The target, a putative exported protein from Bacteroides: MKTITFFKRVLASAALVSVCGFACATNNGKQFIHNDTMEGGKLVCREIYAMNDAASGILNPVKMYKYSYDTDQQKTVKSTYAWNIFKNTWETESRTVISRYETETSVEYSVWNKEKGSFDLSKKIYIHN

The starting design, a 63-residue minibinder: MEEELTLLEQLKEFDDEFESDIKRIRIEFSDGTELDVEKDKSNDYSSEEVERILEDIIIPILQ

Modelled complex:
């Protein structure tokens, strides 16, 4: 994981040489590359890129996850964004709220509704111990 | 049983609290329907449905 930031810099500056060889070495179908941002030992952002043509070295944005943690870490919010290739921007896709209690964990999964400009709750999951 | 623990270990990467023995999973869908899978005994009663819910619904949301 420590090489992800280095790999991003290498791809940006020497993509044609390094990407072709690396993609061939992994050899497991589609090749995905992550750019992770950590704060205080916790993941706060993950950007996911696809390498559709290893020979070209072009990286296409696919998904981005952002994570927020409350002060006592009882609640985690994961926000998911999808790349819009026509606008060249990240668009809100979904949100997952994980709340931890003494004997229960709840998960609220919501999907962005572009027509309303708001999230629609899709599922609420309760896991009891 | 080893496969079930493996799925639980995947959830553990997101939350260490999922090491505990799960007794009940309840899902409320947006259309008002509900799925309620209850495990009242920890011994020999494993639920393939519980493992399917973890694998098919919960883990994808958390990833």
């Amino acid at each position: 994981m420590k090489t992800i930031t280095f790999f991003k810099r290498v791809l940006a500056s020497a993509a044609l040489v390094s990407v072709c060889g690396f993609a061939c070495a992994t050899n497991n179908g589609k090749q995905f590359i992550h750019n992770d941002t950590m704060e205080g030992g916790k993941l706060v952002c993950r950007e996911i890129y696809a390498m559709n043509d290893a020979a070209s070295g072009i990286l296409n944005p696919v998904k981005m996850y952002k994570y927020s943690y409350d002060t006592d870490q009882q609640k985690t919010v994961k926000s998911t964004y999808a790349w819009n290739i026509f606008k060249n921007t990240w668009e809100t896709e979904s949100r997952t709220v994980i709340s931890r209690y003494e004997t229960e964990t709840s998960v609220e999964y919501s999907v962005w509704n572009k027509e309303k400009g708001s999230f629609d709750l899709s599922k609420k999951i309760y896991i009891h111990n | 049983m080893e496969e079930e623990l493996t799925l639980l270990e995947q959830l553990k990467e997101f939350d260490d609290e999922f090491e505990s023995d799960i007794k009940r999973i309840r899902i409320e869908f947006s259309d008002g329907t509900e799925l309620d899978v209850e495990k009242d005994k920890s011994n020999d009663y494993s639920s393939e449905e519980v493992e399917r819910i973890l694998e098919d619904i919960i883990i994808p949301i958390l990833q």

In the starting model, the binder's first strand ran alongside target residues S122 to H128, joined to them by backbone hydrogen bonds. Its third helix laid I57, I58, I61 and L62 against the target's K123, I125, T96, Y109 and I98. All structures and binding outcomes here were computed, not measured.

The complex with the R24K+I25Q variant was predicted to be far weaker than with the starting design. Binder R24 had paired backbones with target H128, while I25 only grazed target I125 and Y126. The variant could not be placed reliably, so contacts offered no explanation, though a polar glutamine may have unsettled the strand.

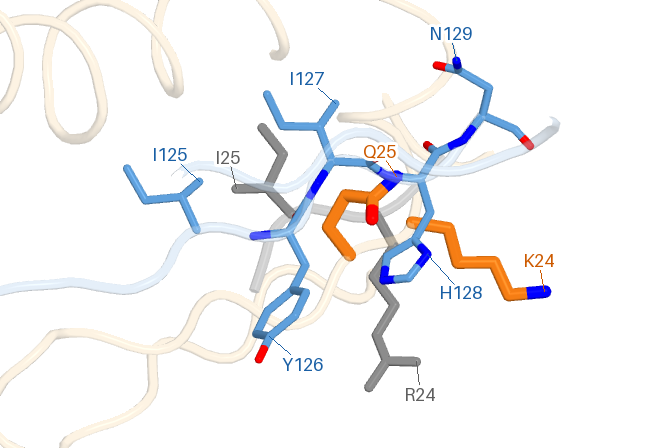
R24K+I25Q laid onto the earlier pose beside target I125 to N129, with old side chains gray, new ones orange and target residues blue. In every panel, a dashed line is a polar contact in that particular model; the text follows the consensus of the predictions, so the two can differ.

With S20L+R24G, predicted binding suffered. Binder S20, in the second helix, had rested on target N129, and R24 on target H128. Again no dependable pose emerged. Glycine's flexibility can weaken a strand, but neither substitution was tested alone.

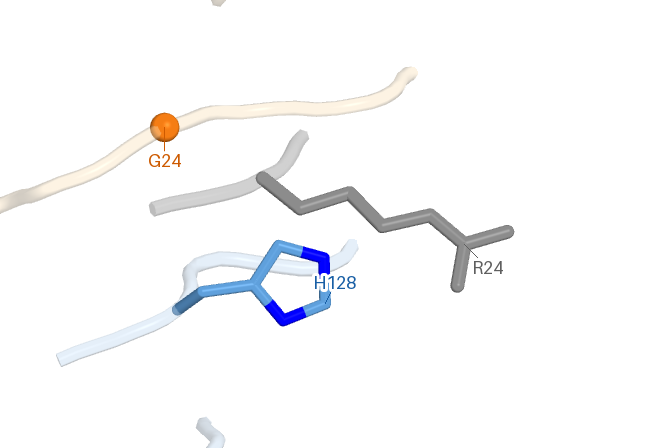
R24G beside target H128.

For S20E+I61L, the binding prediction stayed about level. Glutamate only brushed target N129, although binder K23 gained a hydrogen bond to that residue's backbone. Leucine kept contact with target Y109 but left T96, suggesting that position 61 tolerated another hydrophobic side chain of similar size.

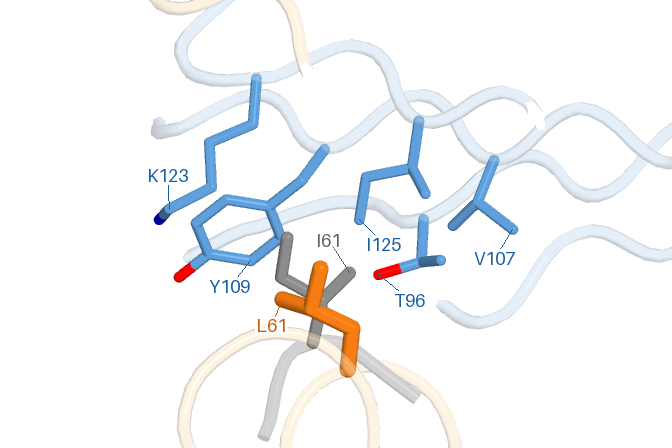
I61L among target T96, V107, Y109, K123 and I125.

With I27N+I61Q built in, the target was expected to find the binder a far looser partner. Strand residue I27 had covered target K123 and I125, and helix residue I61 had covered target T96 and Y109. Polar amides probably suited these surfaces poorly, but there was no reliable pose to check.

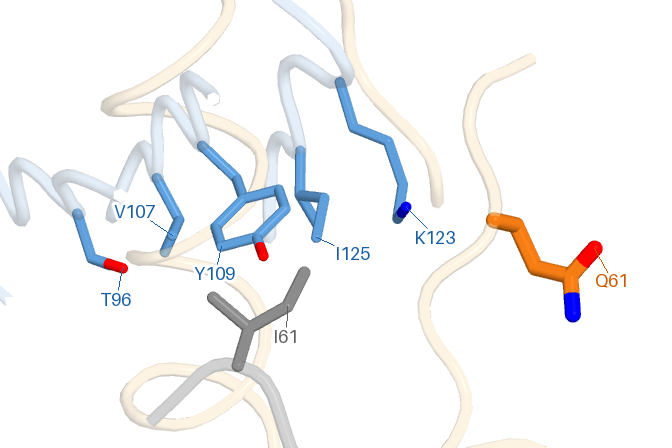
I61Q laid onto the earlier pose near target T96, V107 and Y109.

The K12G variant was predicted to bind about as tightly as the current lead, still the starting design. Neither residue at this loop position held a steady target contact. As the pose shifted, binder L54 met target F7 and binder I61 left target T96, perhaps an even trade.

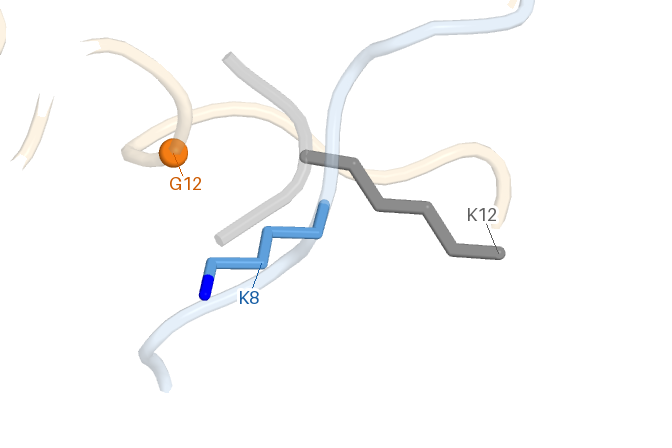
K12G near target K8, with the old binder laid onto the new pose.

As for E13G, modelled binding was essentially unaffected. The binder moved, but this neighboring loop position had no lasting hold on the target as either glutamate or glycine.

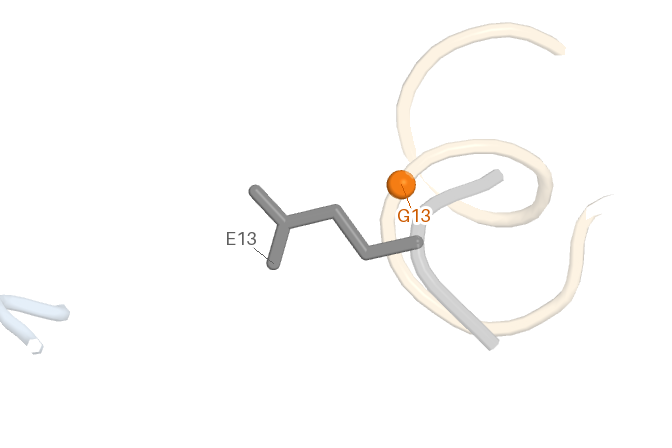
E13G, with no target residue close enough to draw.

L5E sent predicted binding in no clear direction. This position in the first helix made no steady target contact before or after, despite a shift in pose. The starting design remained the current lead.

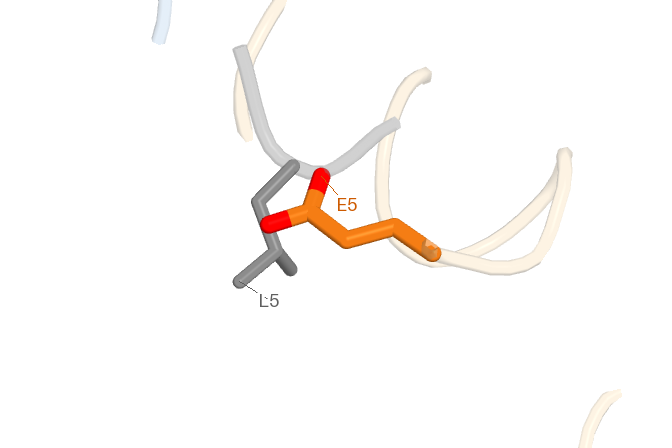
L5E, with the old binder laid onto the new pose and no target residue nearby.

Given I57T, the binder became a tighter partner in the prediction, and this design became the current lead. Threonine still leaned on target K123 from the third helix, but the pose shifted and binder I61 gained a backbone hydrogen bond to target T96. The smaller side chain may have let the helix settle differently.

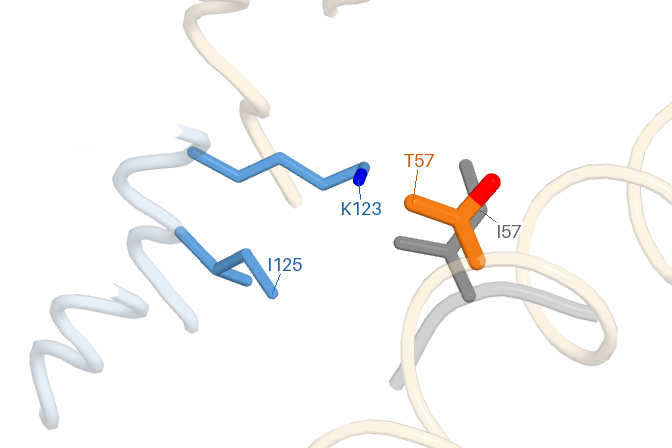
I57T beside target K123 and I125.

The K12G+Y45E variant was predicted to bind more tightly than the current lead, and both substitutions were kept. Neither the loop position nor position 45, in the third helix, contacted the target steadily. Instead the binder shifted, bringing its L7 onto target Y67, T76 and I98. Binder D15 and E17 lost salt bridges with target R100, and binder I25 drew back from target I127. K12G alone had been neutral, but before I57T, so Y45E could not be given sole credit.

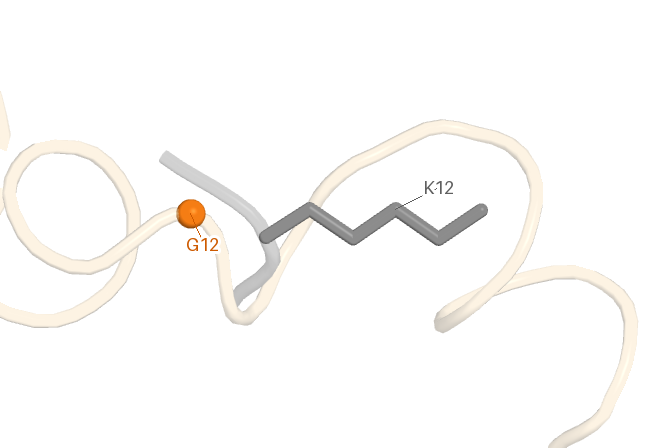
K12G, with the old binder laid onto the new pose and no target residue in range.

When E13G was tried on this new background, predicted binding improved, and it was carried forward. Binder E13 had by now formed a salt bridge with target R100. Glycine gave that up, but the adjacent G12 gained a backbone hydrogen bond to the same arginine. Binder L11 reached target Y67, binder L7 moved from target T76 and I98 to L43, and binder I61 lost its packing against target T96. Consecutive glycines may have let the loop bend in a new way, which could explain why the same substitution had done little earlier.

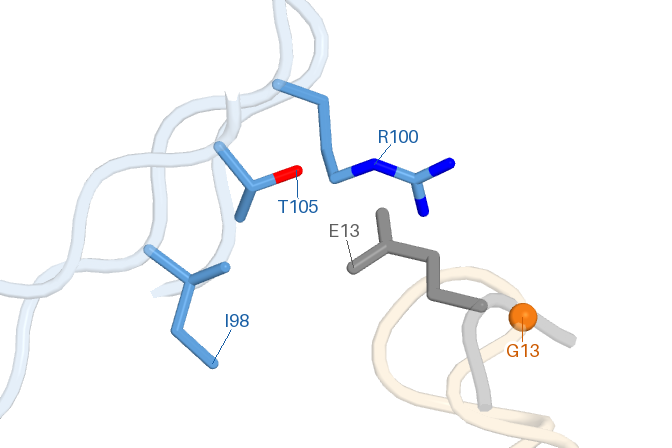
E13G near target I98, R100 and T105.

For I25L+I61F+Q63W, the binding prediction pointed sharply downward. Leucine, like isoleucine, only skimmed the target strand. F61 lay against target T96, Y109 and K123, with its backbone hydrogen bond switched from T96 to K78, while the terminal W63 lost its own bond to target K78. Binder L7 and F14 also lost packing. The bulky rings may have displaced the binder, though I25L could have contributed.

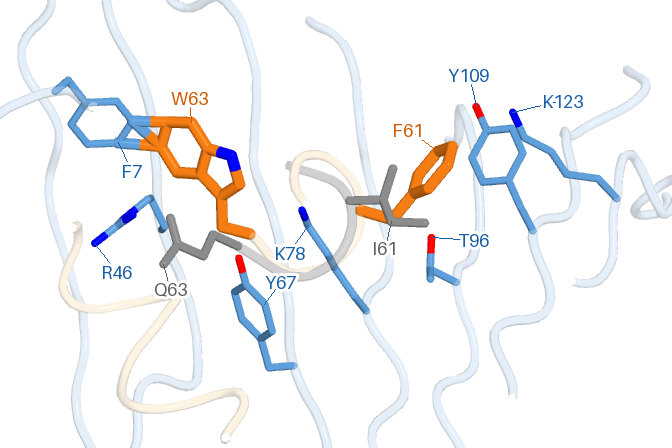
I61F+Q63W near target R46, K78, T96, Y109 and K123.

With I25F alone, the target was expected to find a far looser partner. Phenylalanine actually made firmer contact with target I127 than isoleucine had, so the contacts did not explain the drop. Perhaps the binder's own fold needed isoleucine's shape in this strand, which would also fit the poor showing of the designs containing I25Q and I25L.

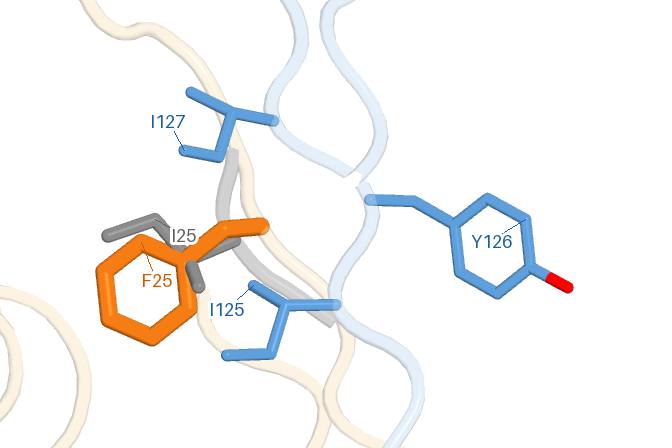
I25F beside target I125, Y126 and I127.

The D16E+E19F+T57I variant formed a tighter predicted complex than the current lead and replaced it. Positions 16 and 19 in the second helix, previously without steady contacts, both now lay against target F7. Binder F18 gained packing and a backbone hydrogen bond with target N129, and binder E51 met target F6. Position 57 returned to isoleucine and stayed on target K123. Covering the target's F7 ring with a longer side chain and another aromatic plausibly helped, but the three substitutions were not separated.

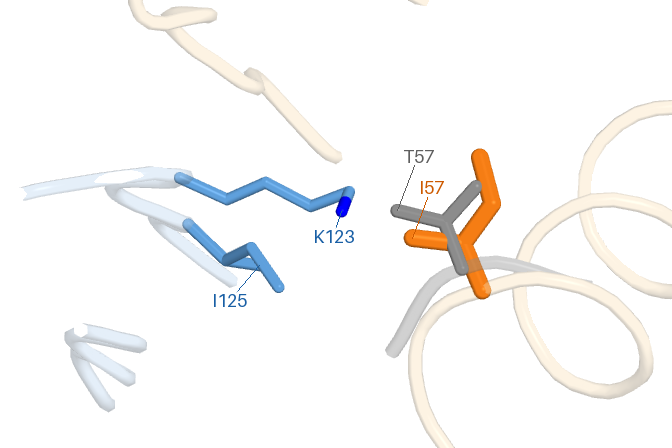
T57I beside target K123 and I125.

In the case of E16Q+E28P+L62E, computed binding suffered badly. Q16 let go of target F7. P28 still touched target Y126 but lost the backbone pairing with K124, consistent with proline having no amide hydrogen to donate. E62 left the target's hydrophobic I98 and V107 for I48 and a salt bridge with R46. Those new contacts apparently could not offset the losses.

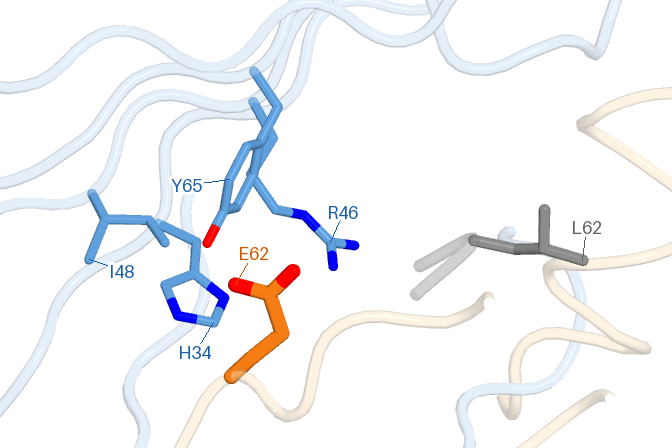
L62E near target H34, R46, I48 and Y65, with the old binder laid onto the new pose.

L11P+F18L+R24T moved predicted binding downward. Proline, a poor fit for most helices, kept target Y67 but lost I98 and a backbone hydrogen bond to T76, and nearby binder L7, Q10 and G12 also lost contacts. The smaller L18 held target T105 but no longer reached I127. T24 preserved the backbone pairing with target H128, so the contacts cast more suspicion on the other two substitutions.

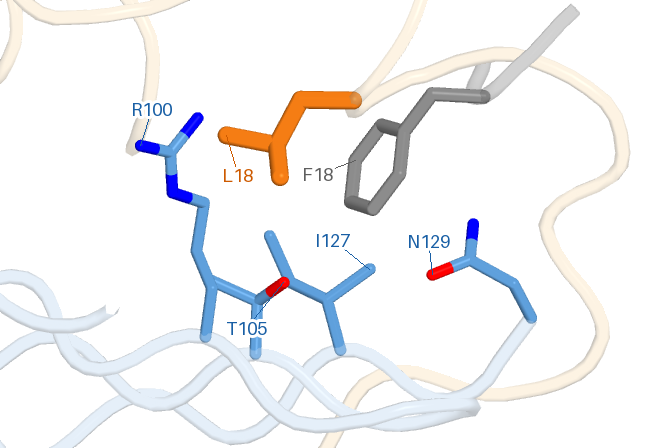
F18L among target R100, T105, I127 and N129.

Engineering in F14R+F18A+E48R made the binder a looser partner in the model. Loop residue F14 had covered target I98 and T105, whereas arginine put a positive charge near the target's positive R100. A18 kept its backbone hydrogen bond to target N129 but lost the ring's packing. In the third helix, R48 gave up a salt bridge with target K2. Any of these could have hurt.

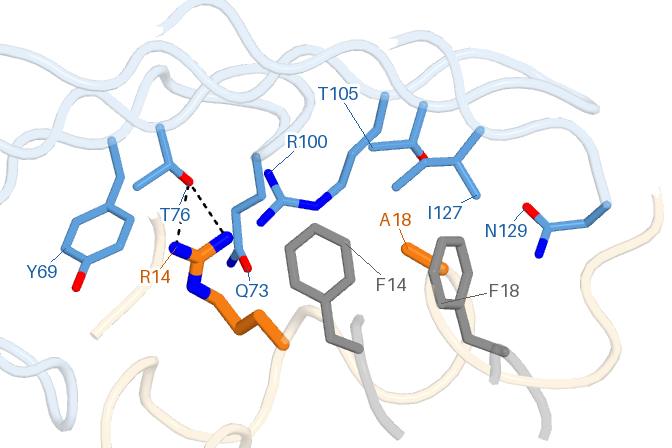
F14R+F18A near target R100, T105, I127 and N129.

The I22S+K23V+Q63E variant was predicted to bind less tightly than the current lead. Serine lost the loop's hydrophobic contact with target I127, and V23 lost backbone pairing with target H128, while E63 kept its backbone bond to target K78. Binder contacts with target F6, F7 and R9 also dropped away. A weaker anchor at the start of the binder's strand was one plausible cause.

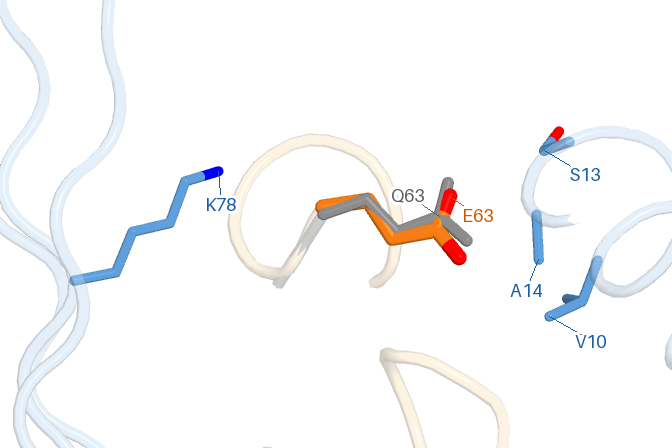
Q63E near target V10, S13, A14 and K78.

The best design overall carried K12G+E13G+D16E+E19F+Y45E and was predicted to bind far better than the start, with a confidently modelled interface.

Its sequence: MEEELTLLEQLGGFDEEFFSDIKRIRIEFSDGTELDVEKDKSNDESSEEVERILEDIIIPILQ

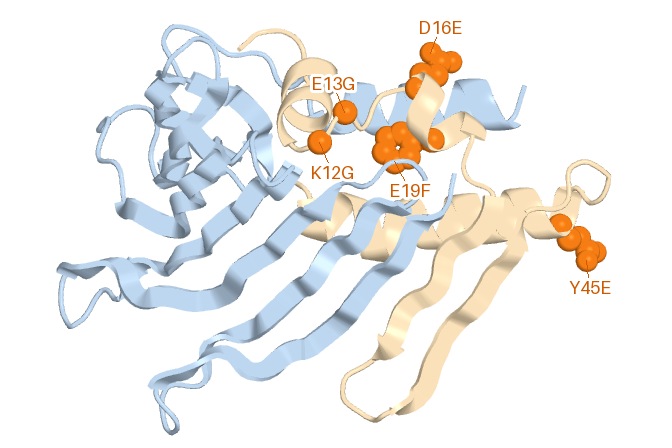
The final complex, with the target pale blue, the binder pale orange and side chains that differ from the start as orange spheres.

For this target, the predictions favored a binder whose backbone, from K23 to S30, paired with target S122 to H128, flanked by hydrophobic side chains. Binder I22, I27 and I58 covered target I125 and I127, while binder I61 and L62 covered target T96, I98, V107 and Y109. Position 25 did best as isoleucine, position 61 accepted isoleucine or leucine, and leading designs had either isoleucine or threonine at 57.

Around that core, the predictions favored aromatic rings at binder positions 14 and 18, glycines at 12 and 13, and leucines at 7 and 11 facing target L43 and Y67. The best design also engaged the target's N-terminal helical region, with binder E16 and F19 on F7, and acidic binder E48 and E55 opposite K2 and R9.

The predictions disfavored proline in the paired strand or first helix, polar or smaller replacements for the hydrophobic anchors, large rings at 25, 61 and 63, and positive charges facing target R100 or K2. Apart from I25F, those warnings came from combined substitutions, so they were less certain for any single position.